Reading a minibinder interface on a DUF1934 protein

A methionine lies on one strand of the target, a DUF1934 family protein from Pseudostreptobacillus hongkongensis, and side chains from two helices of the starting binder gather around it. Every structure and binding effect here comes from calculation, with nothing measured.

Target: MEIEFLNLLDNERSVHNIECLMKENKYKFSIEKDEYEISIFDNELHISRMGEISYINKHKKGKITKSNMSLKDMSFDVYIVTTKLDIDDKNINLMYNMYTDRNAINLISSFDIKIKF

Starting binder: MEEKAERIERKVRKRLREKGFDVDPQLISVLVRIAVRRNPDSSDEEIEEMVSELLEFQVENGFSETIFLAAVVASLEFGNFSSLRRKLRRLAS

Here is the predicted structure of the unmutated complex.
Amino acid sequence: MEIEFLNLLDNERSVHNIECLMKENKYKFSIEKDEYEISIFDNELHISRMGEISYINKHKKGKITKSNMSLKDMSFDVYIVTTKLDIDDKNINLMYNMYTDRNAINLISSFDIKIKF
Amino acid sequence: MEEKAERIERKVRKRLREKGFDVDPQLISVLVRIAVRRNPDSSDEEIEEMVSELLEFQVENGFSETIFLAAVVASLEFGNFSSLRRKLRRLAS
Repeated sequence: MEIEFLNLLDNERSVHNIECLMKENKYKFSIEKDEYEISIFDNELHISRMGEISYINKHKKGKITKSNMSLKDMSFDVYIVTTKLDIDDKNINLMYNMYTDRNAINLISSFDIKIKF
Repeated sequence: MEEKAERIERKVRKRLREKGFDVDPQLISVLVRIAVRRNPDSSDEEIEEMVSELLEFQVENGFSETIFLAAVVASLEFGNFSSLRRKLRRLAS
């Protein structure tokens, strides 16, 4: 599995070639001691991260969703607006914006995530 | 690792207090511990300077804790504290 993370506003990119554990609609893997789980649904994608940073992001195209994030023992809410979600047997293409308010005014960053199985 | 983080945390608190910055001790602790873990070859002085400058910038620009923490999370997707100041500067403009 190859994962490419791109922070669009800050032009930062990382690529990871990693082994994942697949069971049903779930893919489990680790990056730098953080544990990830991707859950694939018909029109939704859930990405959970557990570690130094912890969150569950729920992605549905054109929808705003709340994510409660933690950085070690401090927690806060962000709002995720998914602008692209294309899923097929071999590829996931996800784009989303992260905001600090539910009206999507205070943009923190924009992300492009590409996954190849 | 724990002793190094505690030493640096005390120095950061002292520096911020001497400059008149009122920063949540929990936020200081979280940033120091992350910085120590992600920069295992950095000296105490390098980490103290890095964390103190970020927190001074946060206070000077009036960022809420939520905006600051969200920016930290966005930066740590790539494991790099050094770009965080640029991200915060973009958000302030």

That methionine is target M74. Each trial makes replacements in the binder and is compared with the running best, initially the starting design.

Q: Binder I34 touches target E52, L71 and K72, R37 pairs with target E52, and A70 meets target I108. What follows from I34→M, R37→K and A70→L?

A: Computed binding goes down sharply, and the complex cannot be placed reliably. Leucine may crowd the space alanine fills, though any of the three could be responsible.

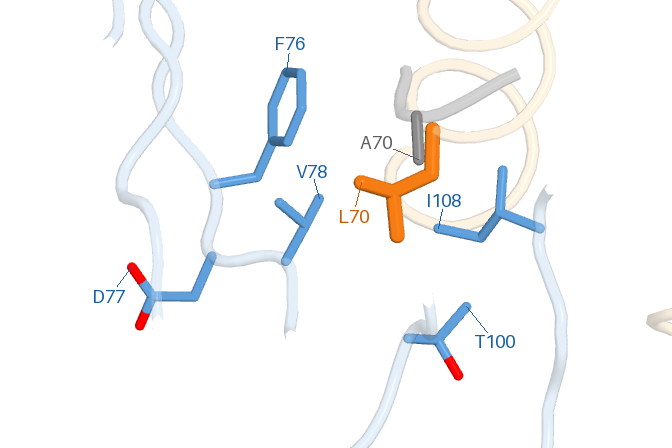
A70→L near target F76, T100 and I108, with the old side chain gray, the new one orange and target residues blue. Dashes in these pictures mark polar contacts in a single prediction; the text follows the consensus of the predictions, so the two can differ.

Q: Binder R33 grazes target K72, and L91 rests on target I108. What about R33→D with L91→D?

A: Computed binding goes down. D33 forms a salt bridge with target K72, but D91 finds no lasting partner. The lost hydrophobic contact may outweigh the new charge pair.

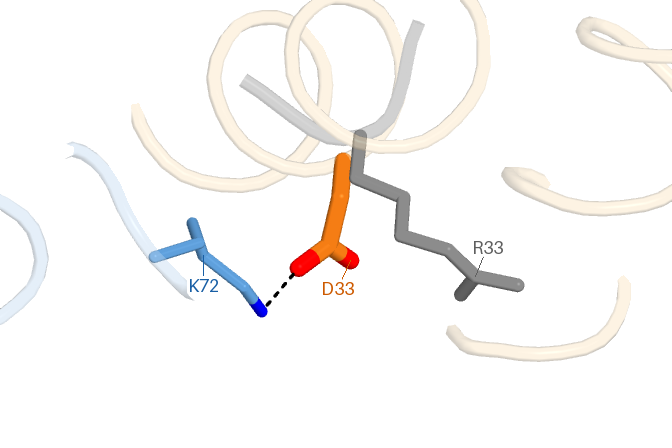
R33→D beside target K72.

Q: Binder I67 touches target T100, and F78 covers target F5, L6, N7, E12 and R13. How do I67→E and F78→I fare?

A: Computed binding goes up, making this the running best. E67 hydrogen-bonds to target N106, while I78 keeps the ring's partners and adds target S14. Either change could explain the gain.

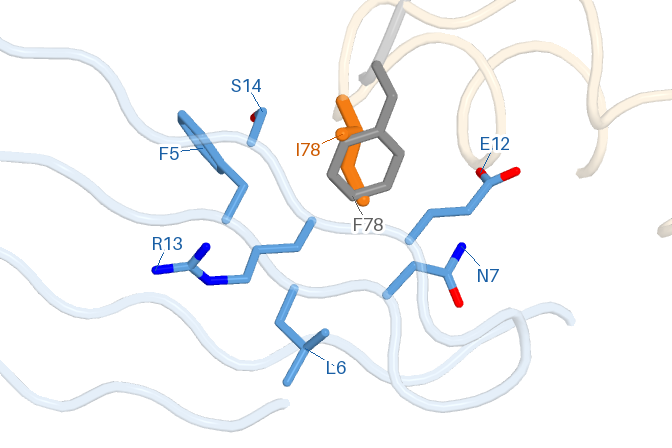
F78→I among target F5, N7, E12, R13 and S14.

Q: Binder R33 lies against target K72, V73 against target I53 and F76, and I78 against the patch around target F5. What do R33→E, V73→Y and I78→N do?

A: They send computed binding far down. E33 pairs with target K72, and Y73 reaches target Y55, M69, Y96, M98 and F111, but N78 covers less of its patch. Despite its many neighbors, tyrosine may be too bulky, and asparagine may be too polar.

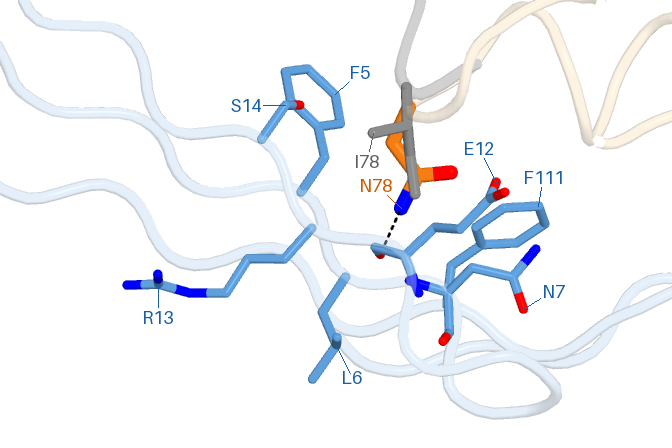
I78→N near target F5, N7 and E12.

Q: Binder R90 bonds to target D10 and the backbone of L9, while L91 leans on target I108. What happens with R90→T and L91→G?

A: Computed binding goes down steeply. Neither new residue stays in touch with the target, so helix 5 probably loses much of its hold. Glycine may also loosen the helix.

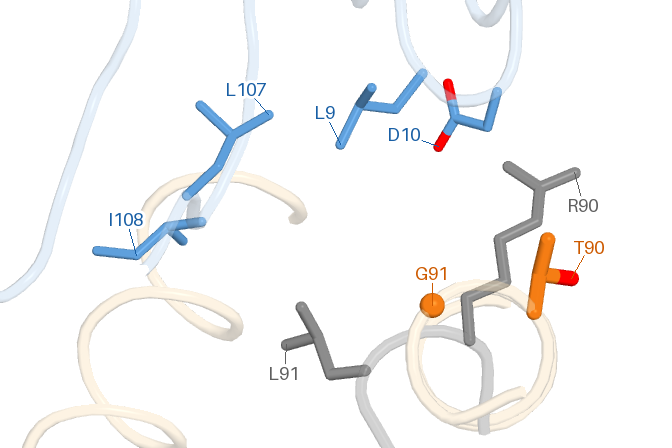
R90→T and L91→G opposite target L9, D10 and I108.

Q: Binder T66 contacts target F76 and T100, V72 contacts target L71, and I78 sits by target F5. What comes of T66→F, V72→M and I78→T?

A: Down goes computed binding. F66 finds no new partners, M72 shifts to target I53, and T78 retains only target E12 and R13. Reduced nonpolar cover around target F5 is one plausible cause.

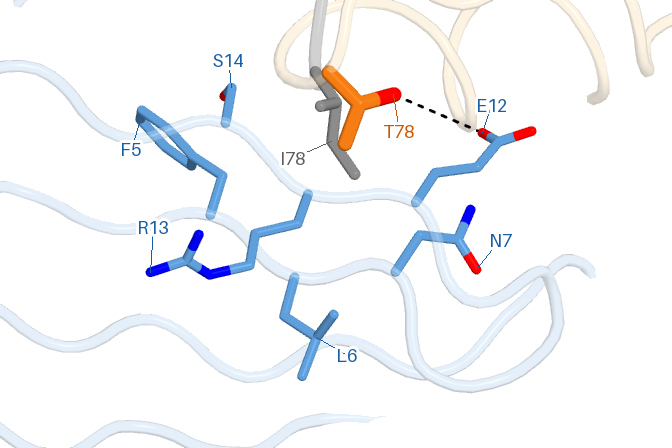
I78→T near target F5, E12 and R13.

Q: Binder Q26 touches target M74 and hydrogen-bonds to D73 beside it, while E67 bonds to target N106. What is the effect of Q26→P and E67→D?

A: Computed binding goes down. P26 keeps only target M74, and the shorter D67 bonds to target T100 instead of N106. The shortened reach or a proline in helix 2 could be the cost.

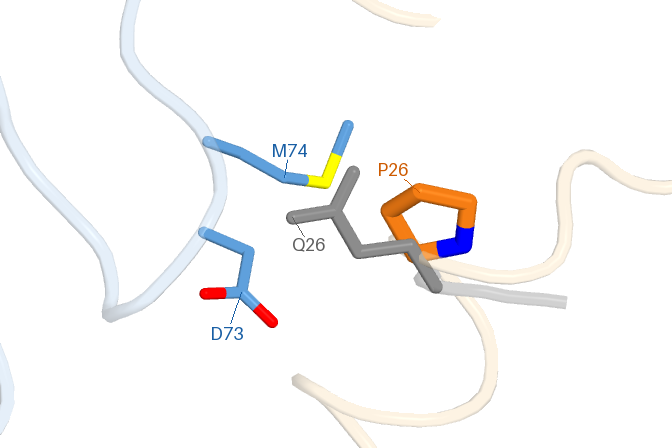
Q26→P beside target D73 and M74.

Q: Binder A71 brushes target I108, and L76 sits on target I53. Where do A71→L and L76→R lead?

A: Computed binding goes a long way down. L71 settles against target I108, but R76 leaves target I53 and approaches target R49. Trading a hydrophobic contact for neighboring positive charges likely hurts.

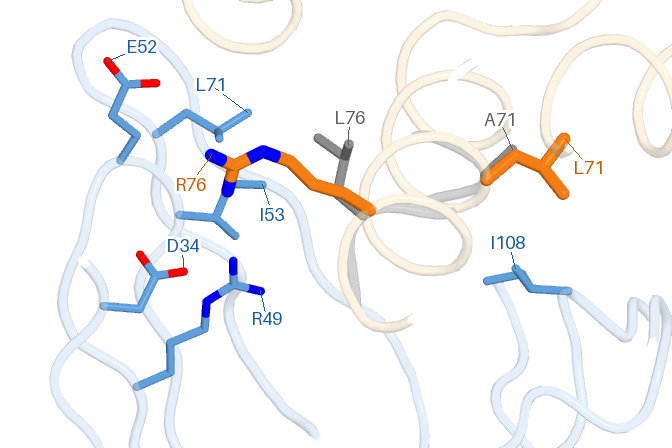
L76→R and A71→L near target R49, I53 and I108.

Q: Binder E77 bonds to target R49 and Y55, I78 lies by target F5, and K87 bonds to target D10 and S109. What about E77→Q, I78→V and K87→Q?

A: Computed binding holds about steady, and the running best stays. Q77 hydrogen-bonds to target Y55 and Y96, V78 keeps much of its patch, and Q87 bonds to target N7 and the I108 backbone. These hydrogen bonds may offset the lost salt bridges.

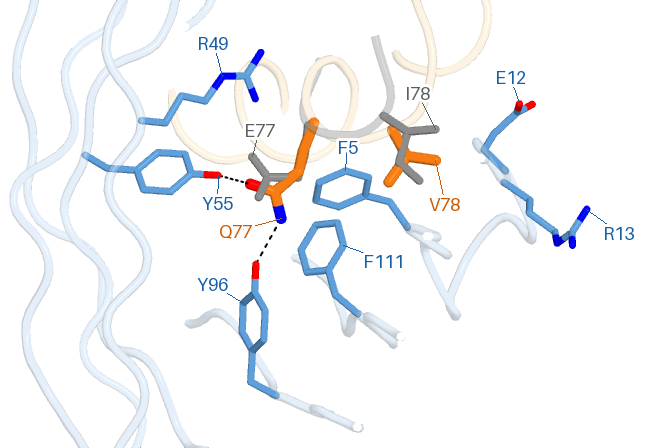
I78→V and E77→Q near target F5, R49, Y55 and Y96.

Q: Binder I34 meets target E52, L71 and K72, V73 meets target I53 and F76, and K87 pairs with target D10. How do I34→V, V73→A and K87→Q turn out?

A: Computed binding goes up, and all three carry forward. V34 and Q87 only skim the target, and A73 keeps just target F76. Elsewhere, binder R37 and R38 gain salt bridges to target D34 and E32, respectively. Smaller side chains may let the helices seat differently, but no single replacement can be credited.

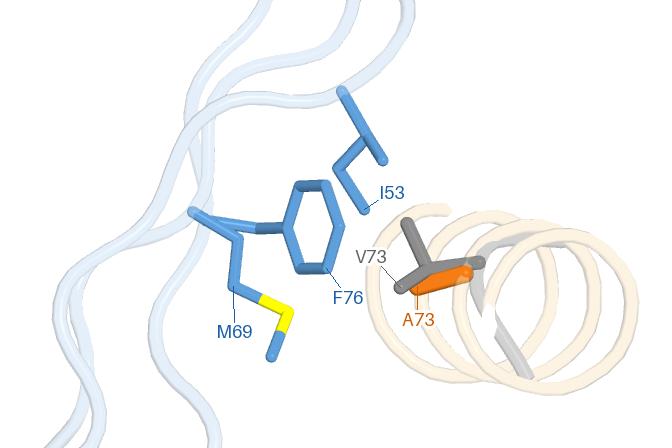
V73→A near target I53, M69 and F76.

Q: Binder E67 bonds to target N106, while L76 touches target E52 and I53 and bonds through its backbone to target R49. What do E67→P and L76→Y bring?

A: Computed binding goes down heavily, with no dependable arrangement of the complex. Proline may distort helix 4, and tyrosine may not fit leucine's space.

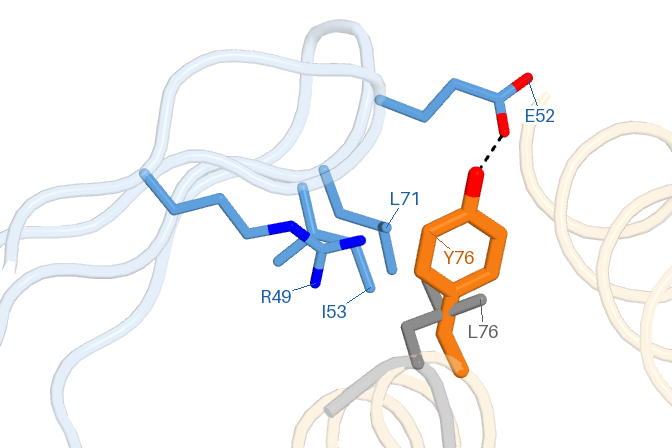
L76→Y near target R49, E52 and I53.

Q: Binder R38 pairs with target E32 and E52, L76 rests on target I53, and E77 bonds to target R49, Y55 and Y96. What follows R38→L, L76→D and E77→F?

A: Again computed binding goes far down, and the binder's placement is uncertain. Two polar side chains turn hydrophobic and a hydrophobic one turns charged, probably mismatching their surroundings.

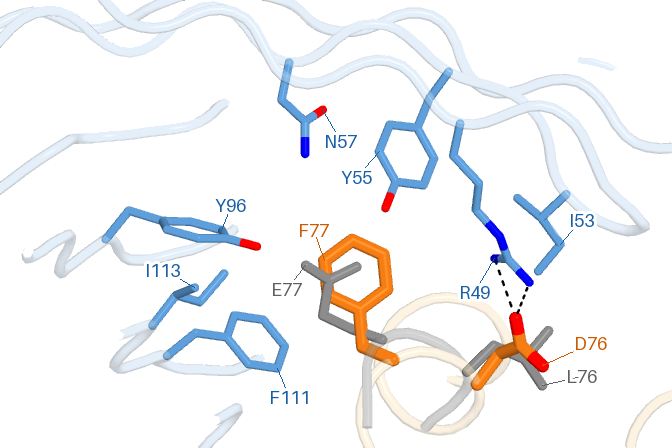
E77→F and L76→D near target R49, I53, Y55 and Y96.

Q: Binder Q26 now touches only target M74. What does Q26→G do alone?

A: Computed binding is essentially unchanged, so glutamine stays. G26 hardly reaches target M74, suggesting that this side chain contributes little.

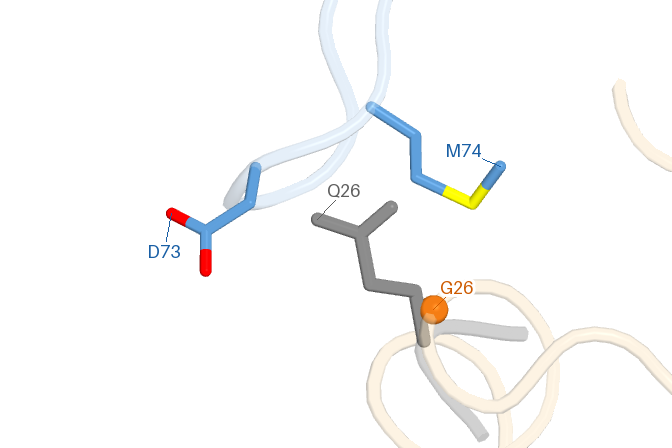
Q26→G beside target D73 and M74.

Q: Binder Q26 and E65 both contact target M74. What if Q26→G comes with E65→P?

A: Computed binding goes down. G26 skims target M74, P65 loses it, and neighboring binder T66 and E67 let go of target T100 and N106. Since the glycine alone is neutral, proline is the likely cause, perhaps by disturbing helix 4.

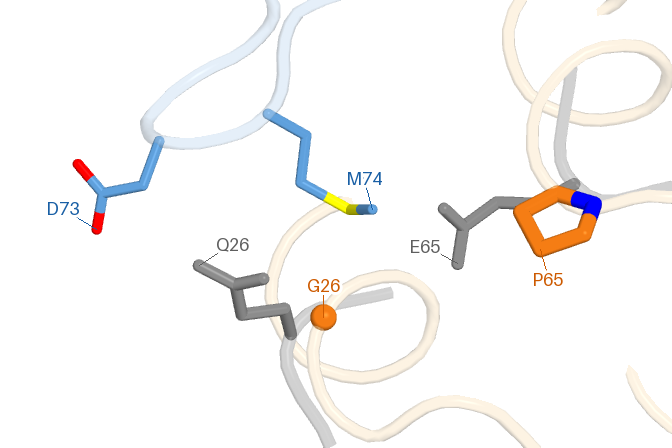
Q26→G and E65→P near target D73 and M74.

Q: Binder V30 lies against target K72 and M74, and E67 bonds to target N106. How do V30→I and E67→D compare?

A: Computed binding goes down by a wide margin. I30 contacts target L71 and M74, D67 merely touches target T100, and binder L27 loses target M74. Both trials with D67 lose the bond to target N106, hinting that length matters, though neither isolates it.

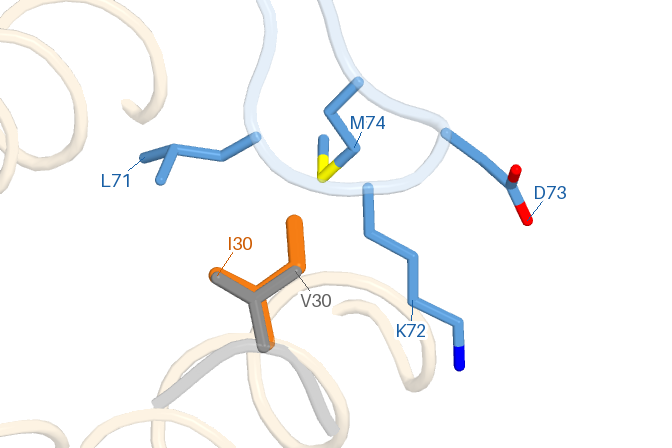
V30→I beside target L71, K72 and M74.

Q: Binder A73 touches target F76, I78 covers the patch around target F5, and Q87 grazes target N7 and D10. What results from A73→V, I78→F and Q87→L?

A: Computed binding stays roughly level, and nothing carries forward. V73 regains target I53, F78 lies against target F5, I31 and Y36, and L87 meets target L9. Apparently alanine at 73 and isoleucine at 78 are not the only workable choices.

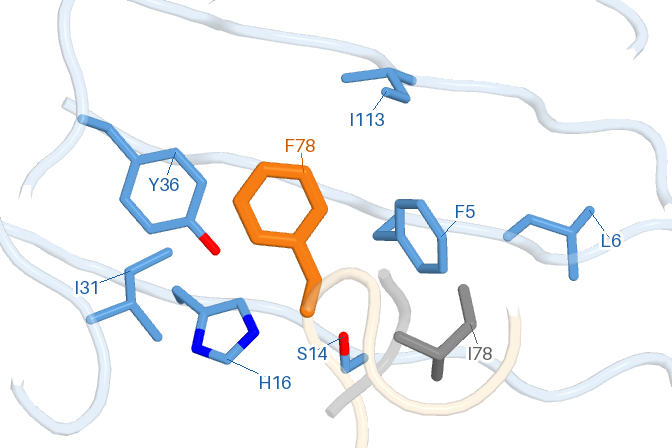
I78→F near target F5, I31 and Y36.

Q: Binder R33 makes only glancing contact with target K72. What does R33→Y do?

A: Computed binding goes up, giving a new running best from a single replacement. Y33 lies against target K72, which also gains a salt bridge from binder E9 and a hydrogen bond from binder S29. The ring probably cradles the lysine's hydrocarbon stem while removing a nearby positive charge.

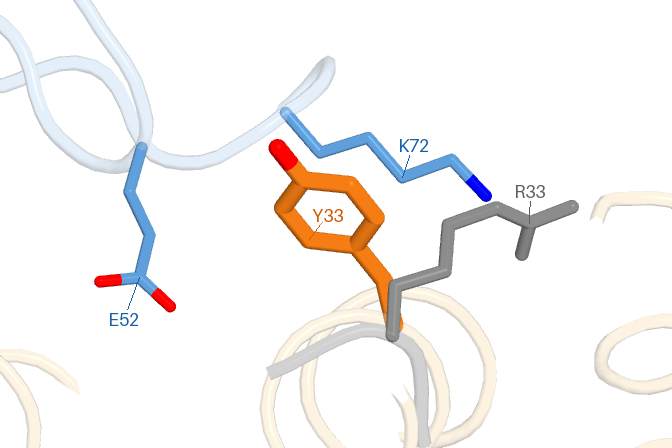
R33→Y near target E52 and K72.

That design is the overall best, carrying R33→Y, I34→V, I67→E, V73→A, F78→I and K87→Q. Its computed binding is far above that of the start, and its interface is predicted with confidence.

Final binder: MEEKAERIERKVRKRLREKGFDVDPQLISVLVYVAVRRNPDSSDEEIEEMVSELLEFQVENGFSETEFLAAVAASLEIGNFSSLRRQLRRLAS

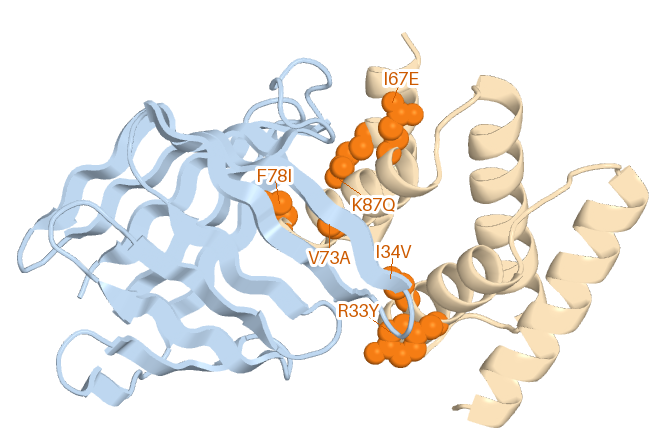
The final complex, with the target pale blue, the binder pale orange and side chains that differ from the start as orange spheres.

The predictions favor a hydrophobic center with modest side chains, largely on binder helix 4. Binder V30, L69, V72 and A73 cover target L71, M74 and F76, L76 meets target I53, and A70 and L91 meet target I108. Position 78 suits a nonpolar residue beside target F5.

Around that center, they favor tyrosine at binder 33 against target K72, the clearest single gain. The best design also keeps arginines at 37, 38 and 90 facing target acids, glutamate at 67 reaching target N106, and a hydrogen-bonding residue at 77 for target Y55 and Y96.

They disfavor proline in helix 4, charge at binder 76 or 91, small polar residues at 78, and much extra bulk at 70, 73 or 76. Most of these warnings rest on combined replacements, so the blame on any one position remains an inference.